# Fitting a minibinder to the DagR PRD domain

The site on the PRD domain of DagR, a transcriptional regulator from Salmonella typhimurium, mixes nonpolar helix surfaces with charged and polar side chains. A binder has to cover the oily parts without leaving polar groups cut off from both water and a partner.

Target sequence: LNPQRILKEMEGVFNHLTSSLSLKPSRQVTLRFLIHCCCMVERIVINRKPLQMALESQPNLDARAFSVIKSAFLPIEDAYAIRLSDAEYFYIYELLYS

Starting 86-residue minibinder: SRAERDRVALSDRGLLILARDTYRELSRIRRAGLSRAERERAFRRLLAGAPVEVLELLAGRAANLDEETAEIVREVLEEARRRERQ

Folding the sequences together gives this model.
């Protein structure tokens, strides 16, 4: 597993997401997203340990944004032969809209 | 030393690399089959050298850490913040 490649890939995902969702993320949101997603991919690939608690959907969840997020990670899921649970996607959604 | 008093903020890329590498080492320690006491000492040794900003990024990453590791990260972060306020 190549951590430099993963970081570059997560930067690509982030750029795609911020463009698709018209977000202007802060420095802190950017750093949190990149570190979280890199660590998440490694955790799932190496440890096969998804989030232990099920996160329920947010009452104010933007369904279109949630769908865009899922779509943006499809190539990552395919490339690493992993599946992100809805809990992972809810956490990422909260990160982006924090 | 001058580094302690003139601490220069890491670039965003430097913070990302250091936080990622620290997470990887936390994960390696977790998998090493150590006793709880040995694991805690190893975590604290690793985290003792980390800048406050790295600790903040790791603590904000509780979803990627088990409960034991996350608690130790938060404790070390709290200690580090106290030292900076002195």
């Amino acid at each position: 597993l190549n951590p430099q490649r993963i970081l570059k890939e997560m930067e690509g995902v982030f750029n795609h997401l911020t463009s698709s969702l018209s977000l202007k993320p802060s420095r802190q949101v950017t750093l949190r997203f990149l570190i979280h997603c890199c660590c998440m991919v490694e955790r799932i690939v190496i440890n096969r340990k998804p989030l232990q608690m099920a996160l329920e959907s947010q009452p104010n969840l933007d369904a279109r944004a949630f769908s865009v997020i899922k779509s943006a990670f499809l190539p990552i899921e395919d490339a690493y032969a992993i599946r992100l649970s809805d809990a992972e996607y809810f956490y990422i959604y909260e990160l982006l809209y924090s | 030393s001058r580094a302690e008093r003139d601490r220069v903020a890491l670039s965003d890329r430097g913070l990302l690399i250091l936080a990622r590498d620290t997470y990887r080492e936390l994960s390696r320690i977790r998998r090493a089959g150590l006793s709880r006491a040995e694991r805690e000492r190893a975590f604290r040794r690793l985290l003792a050298g980390a800048p406050v900003e790295v600790l903040e990024l790791l603590a904000g990453r509780a979803a990627n850490l088990d409960e034991e590791t996350a608690e130790i990260v938060r404790e070390v972060l709290e200690e580090a913040r106290r030292r900076e306020r002195q």

The binder's first helix lies against target P3, L31, L34, I35 and C39, with salt bridges to target E11, R27 and E42. A binder loop reaches target H36, R43 and L51. All structures and changes in binding described here are computed, and none has been checked by experiment. Each variant is made from, and compared with, the best design so far, called the reference.

## R20F and R24I

Two arginines in the binder's first helix become nonpolar. R20 touches target P3, while R24 forms a salt bridge with target E42. If R20F and R24I are introduced, binding is predicted to improve greatly, and this variant becomes the reference.

F20 reaches target P3, I6, C38, C39 and E42, whereas I24 only grazes P3 and E42. The binder also settles into a new position, bringing its L16 and I17 against target L7. The aromatic ring probably covers a largely nonpolar patch better than arginine does, although this variant cannot separate the two mutations.

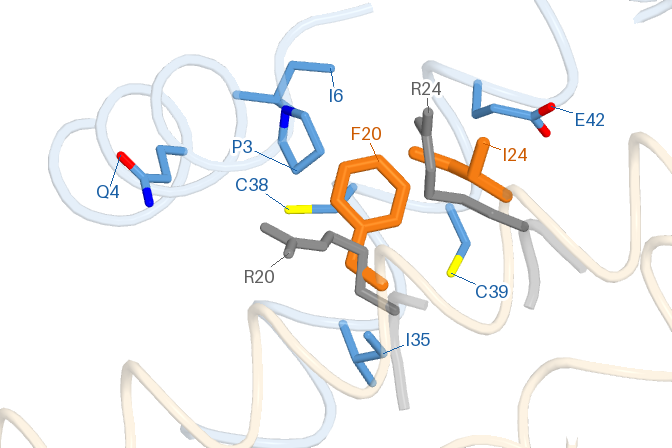
R20F and R24I, with old side chains in gray and new ones in orange, beside target residues in blue, including P3, I6, C38, C39 and E42. These views use one predicted model apiece and draw its polar contacts as dashes; the text follows the consensus of the predictions, so the two can differ.

## R61E

Binder loop residue R61 lies against target I35, H36 and C39 and hydrogen-bonds to H36 and Y91. Benchmarked against the reference, the R61E variant ranks higher for predicted binding and is carried forward.

E61 keeps a hydrogen bond to target H36 and contact with C39, but gives up I35 and Y91. Elsewhere, binder A19 regains contact with target I35. A shorter side chain without positive charge may sit more comfortably here, but the contacts alone do not explain the gain.

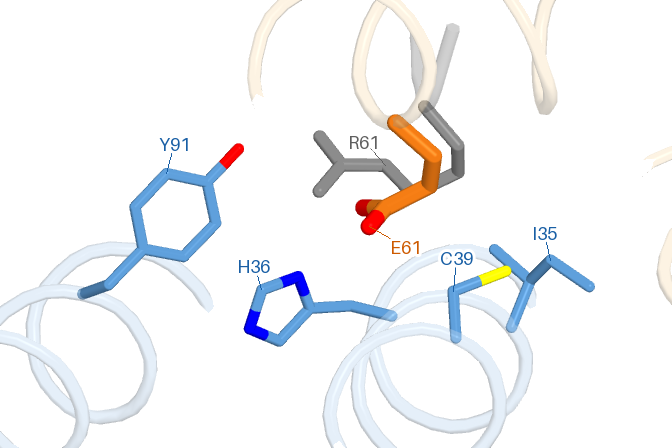
R61E beside target I35, H36, C39 and Y91.

## I17M and E61Q

In the binder's first helix, I17 touches target P3, Q4 and L7; in its loop, E61 meets target H36 and C39. For I17M with E61Q, the model expects binding to rise slightly. Both mutations join the reference.

M17 has the same partners as isoleucine, while Q61 trades the hydrogen bond for contact with target I35. Binder I24 also moves closer to target P3 and E42. The small gain may reflect snugger packing, and it cannot be assigned to either mutation.

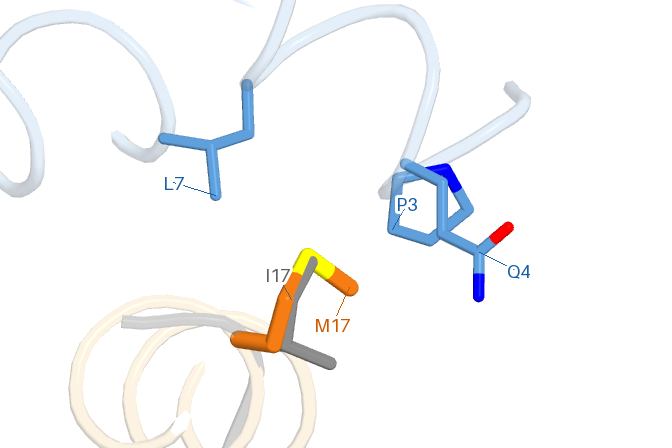
I17M beside target P3, Q4 and L7.

## L16V and Q61Y

Binder L16, in the first helix, sits among target L7, L31, L34 and I35, and binder Q61 also touches I35. With L16V and Q61Y introduced, binding is predicted to weaken greatly, so the reference stays.

V16 keeps the same neighbors, and Y61 touches target I35, H36 and C39. Binder A19 loses target I35, and binder F20 loses target E42. Valine may fill the hydrophobic cluster less completely, or tyrosine may be too bulky for the loop's position. Either could be responsible, since touching the same residues does not guarantee the same fit.

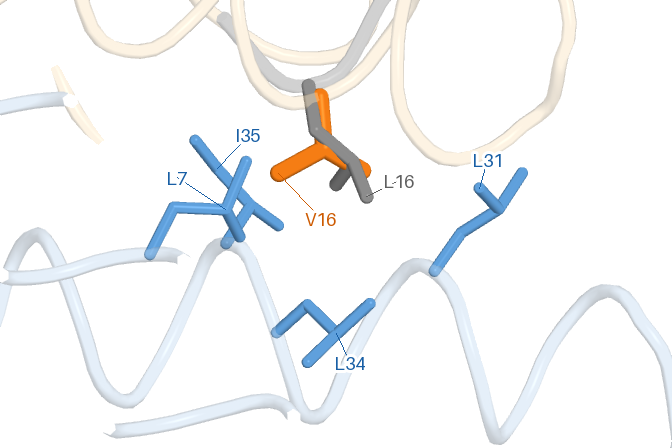
L16V among target L7, L31, L34 and I35.

## F20W

The ring of binder F20 contacts target P3, I6, C38, C39 and E42. Against the reference, F20W ranks lower for computed binding and is set aside.

W20 retains those partners and adds a hydrogen bond to the backbone of target P3. However, binder A19, I24 and A63 lose contact with target I35, E42 and L51, respectively. The larger ring plausibly disturbs the surrounding fit by more than a hydrogen bond can repay.

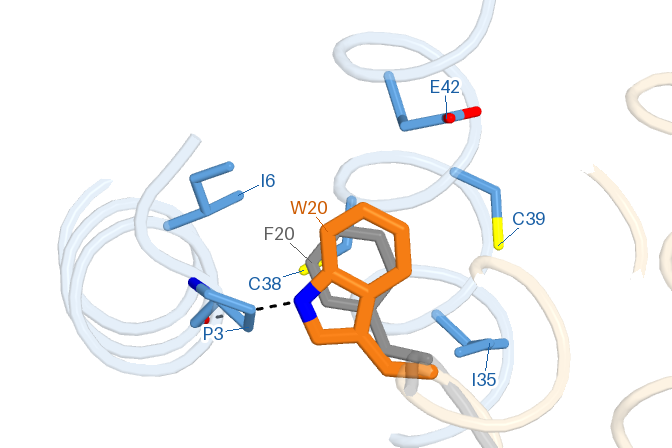
F20W beside target P3, I6, I35, C38, C39 and E42.

## R30E

Further along the first helix, binder R30 sits close to target K49, which is also positive. For the charge reversal R30E, the model expects binding to hold, and the reference keeps R30.

E30 forms a salt bridge with target K49, as does binder D66, but binder S27 and R31 lose their hydrogen bonds to target N47. These changes may cancel, or water may screen the charges enough that pairing them adds little.

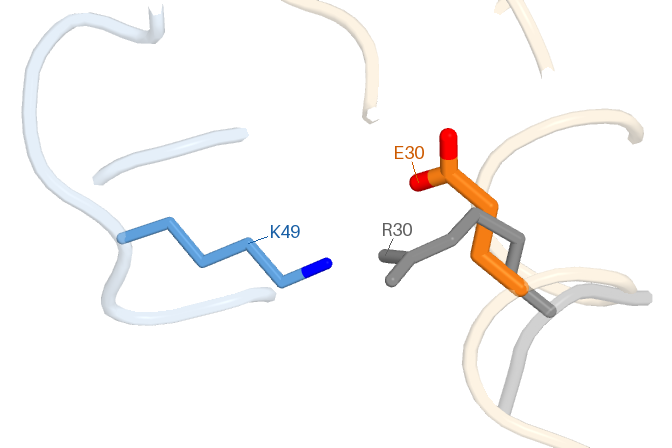
R30E beside target K49.

## R13K

Binder R13, in the first helix, rests against target L7 and forms a salt bridge with E11. If R13K is introduced, predicted binding stays about the same, and the mutation is not kept.

K13 maintains the contact with target L7 but loses the salt bridge. That pair therefore seems to contribute little, perhaps because its attraction is offset by the cost of stripping water from both charges.

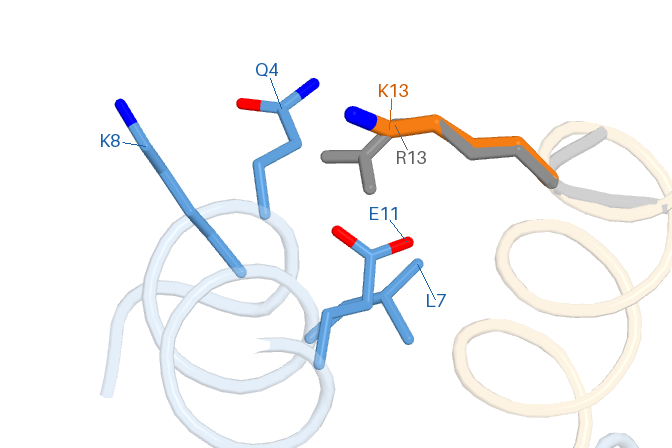
R13K beside target Q4, L7, K8 and E11.

## D12I and S27H

Both positions belong to the binder's first helix. D12 touches target L31 and forms a salt bridge with target R27, while binder S27 hydrogen-bonds to target N47. The variant with D12I and S27H ranks about level with the reference for predicted binding and does not replace it.

I12 only brushes target R27 and L31, H27 preserves the bond to target N47, and binder L57 gains contact with target L31. The salt bridge appears dispensable, though the other changes could mask its loss.

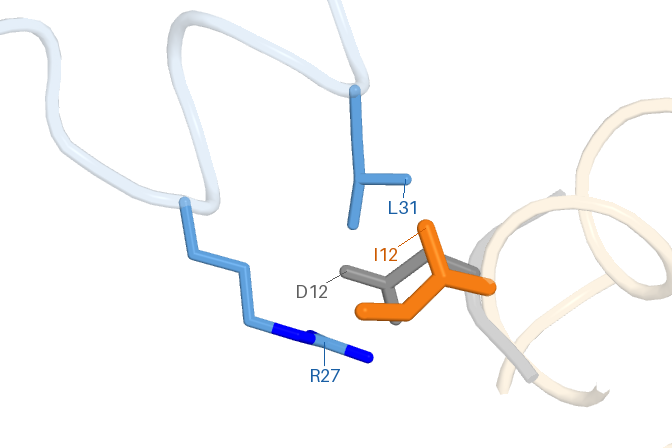
D12I beside target R27 and L31.

## I24R and R30E

Binder I24 touches target P3 and E42, and binder R30 lies near target K49. For I24R, which restores the starting residue, combined with R30E, the model expects binding to hold. The reference is unchanged.

R24 recovers its salt bridge with target E42 and hydrogen-bonds to the backbone of target L1, while E30 again pairs with target K49. Since R30E alone is also neutral, position 24 seems to accept either residue. This indirectly suggests that R20F supplies most of the gain in the first variant.

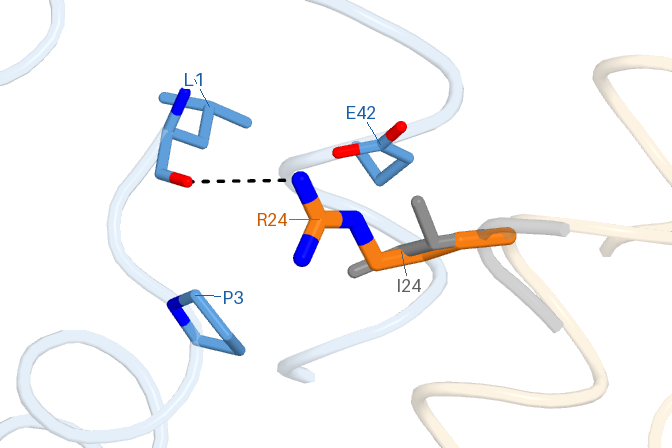
I24R beside target L1, P3 and E42.

## D66N

Binder loop residue D66 makes only glancing contact with target Q52. If D66N removes its charge, binding is expected to stay about the same, and the reference retains D66.

N66 is just as marginal a neighbor of target Q52. The position probably faces mostly water, where an acid and an amide serve equally well.

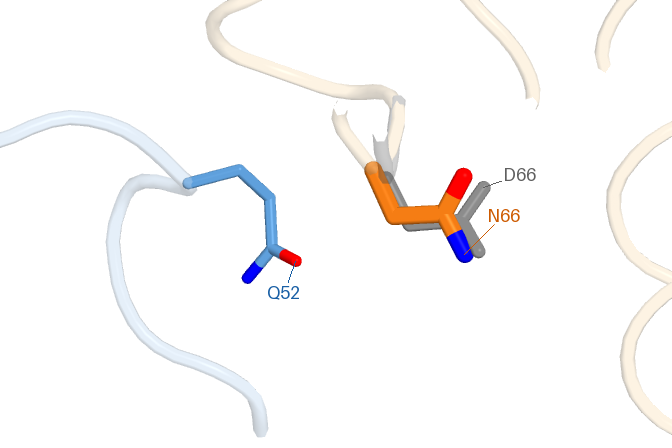
D66N beside target Q52.

## D21I and Q61E

In the binder's first helix, D21 scarcely reaches target P3; in its loop, Q61 touches target I35. Compared with the reference, the variant with D21I and Q61E ranks about equally for modelled binding. Neither mutation is kept.

I21 now rests against target P3, and E61 recovers the hydrogen bond to target H36. Meanwhile, binder F20 and I24 lose contact with target E42. The interface seems to exchange contacts without a net benefit.

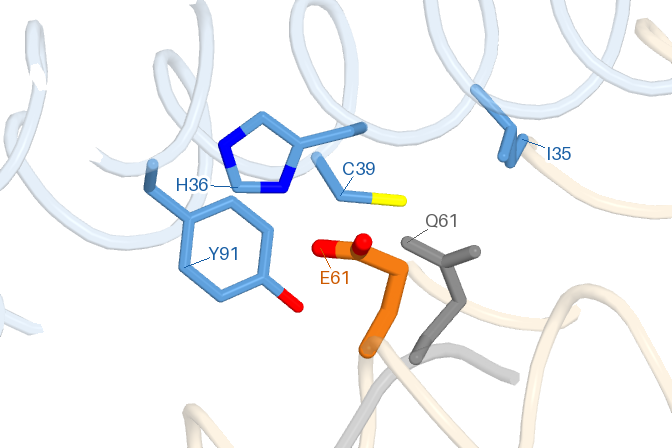
Q61E beside target I35, H36, C39 and Y91.

## M17E

Binder M17 lies across target P3, Q4 and L7. For M17E, the model expects little change in binding, so methionine stays.

E17 gives up target P3 and L7 but hydrogen-bonds to Q4. Binder A63 also loses its contacts with target L51, Q52 and M53. Tolerance of a charge suggests that position 17 is partly exposed, where a polar contact can stand in for nonpolar ones.

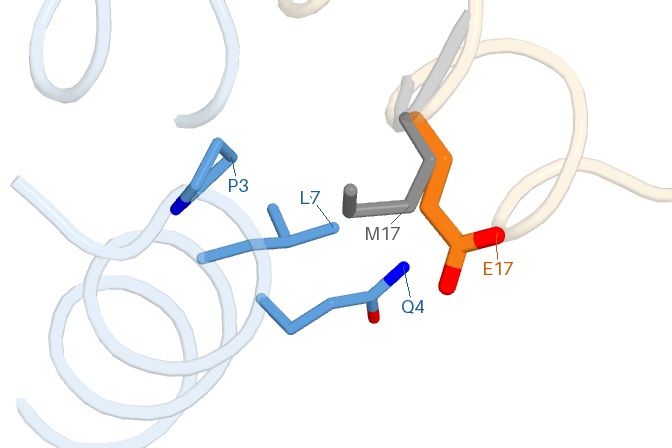
M17E beside target P3, Q4 and L7.

## S27Q and Q61M

Binder S27 hydrogen-bonds to target N47, and binder Q61 contacts target I35. If S27Q and Q61M are introduced, predicted binding remains about the same, and the reference stands.

Q27 touches target N47 without the hydrogen bond, while M61 reaches target I35 and C39. Unless opposing effects cancel, neither position appears to need a side-chain hydrogen bond.

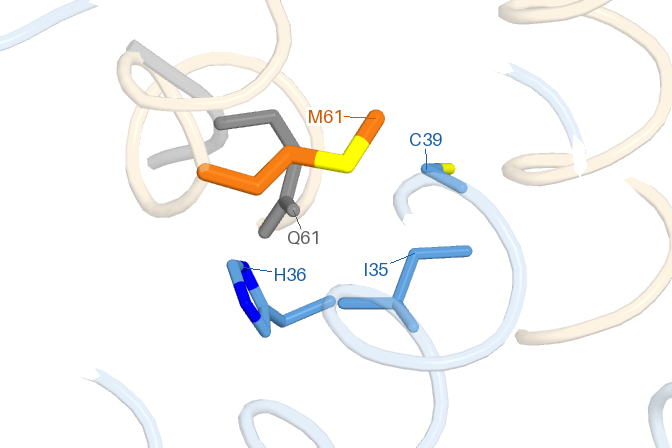
Q61M beside target I35, H36 and C39.

## A19K and N64Q

Binder A19, in the first helix, touches target I35. Binder loop residue N64 contacts target C39 and hydrogen-bonds to the backbone of H36 and M40 and the side chains of H36 and R43. Benchmarked against the reference, the variant with A19K and N64Q ranks far lower for predicted binding and is dropped.

Q64 touches target L51 and keeps the bond to R43, but loses those to H36 and M40. K19 still meets target I35, while binder L16 loses target L7, and binder F20 and I24 lose target E42. Glutamine's extra methylene probably carries the amide past its partners, and lysine may crowd a nonpolar spot. Their separate effects are unknown.

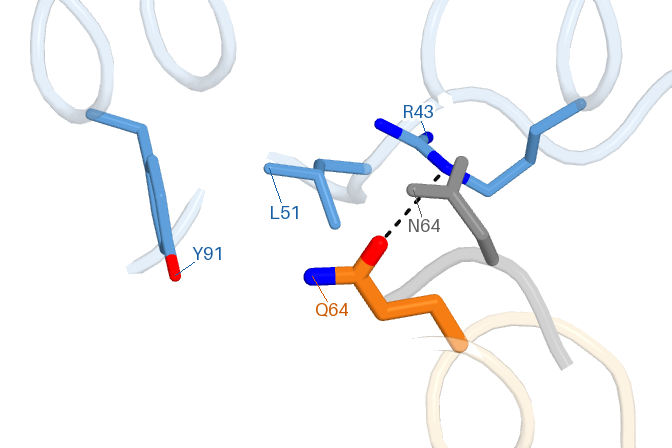
N64Q beside target R43, L51 and Y91, with the old binder superimposed on the new pose.

## The resulting design

The best design carries I17M, R20F, R24I and R61Q, the last reached by way of glutamate. Its predicted binding is far better than that of the starting design, and its interface is modelled with confidence.

Final sequence: SRAERDRVALSDRGLLMLAFDTYIELSRIRRAGLSRAERERAFRRLLAGAPVEVLELLAGQAANLDEETAEIVREVLEEARRRERQ

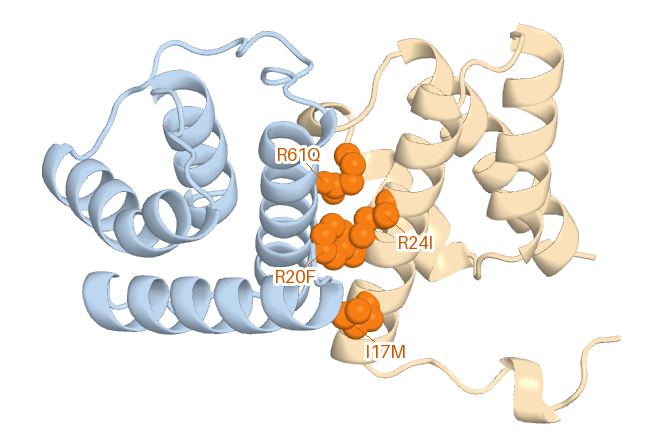
The whole final complex, with the target in pale blue, the binder in pale orange and side chains that differ from the start as orange spheres.

## What this target wants from a binder

The predictions favor a nonpolar face on the binder's first helix. Phenylalanine at position 20 covers target P3, I6, C38 and C39, leucine at 16 sits among target L7, L31, L34 and I35, and alanine at 19 adjoins I35. In the binder loop, they favor asparagine at 64 for its hydrogen bonds to target H36, M40 and R43. At binder position 61, glutamate is preferred to arginine, and glutamine and methionine appear acceptable.

Binder positions 12, 13, 17, 21, 24, 27, 30 and 66 tolerate the alternatives tried, and variants that add salt bridges there bring no clear predicted gain. The predictions argue against tryptophan at 20, against L16V together with Q61Y, and against A19K together with N64Q. Overall, they favor side chains of closely matched size at the center of the site, with more freedom of charge around it.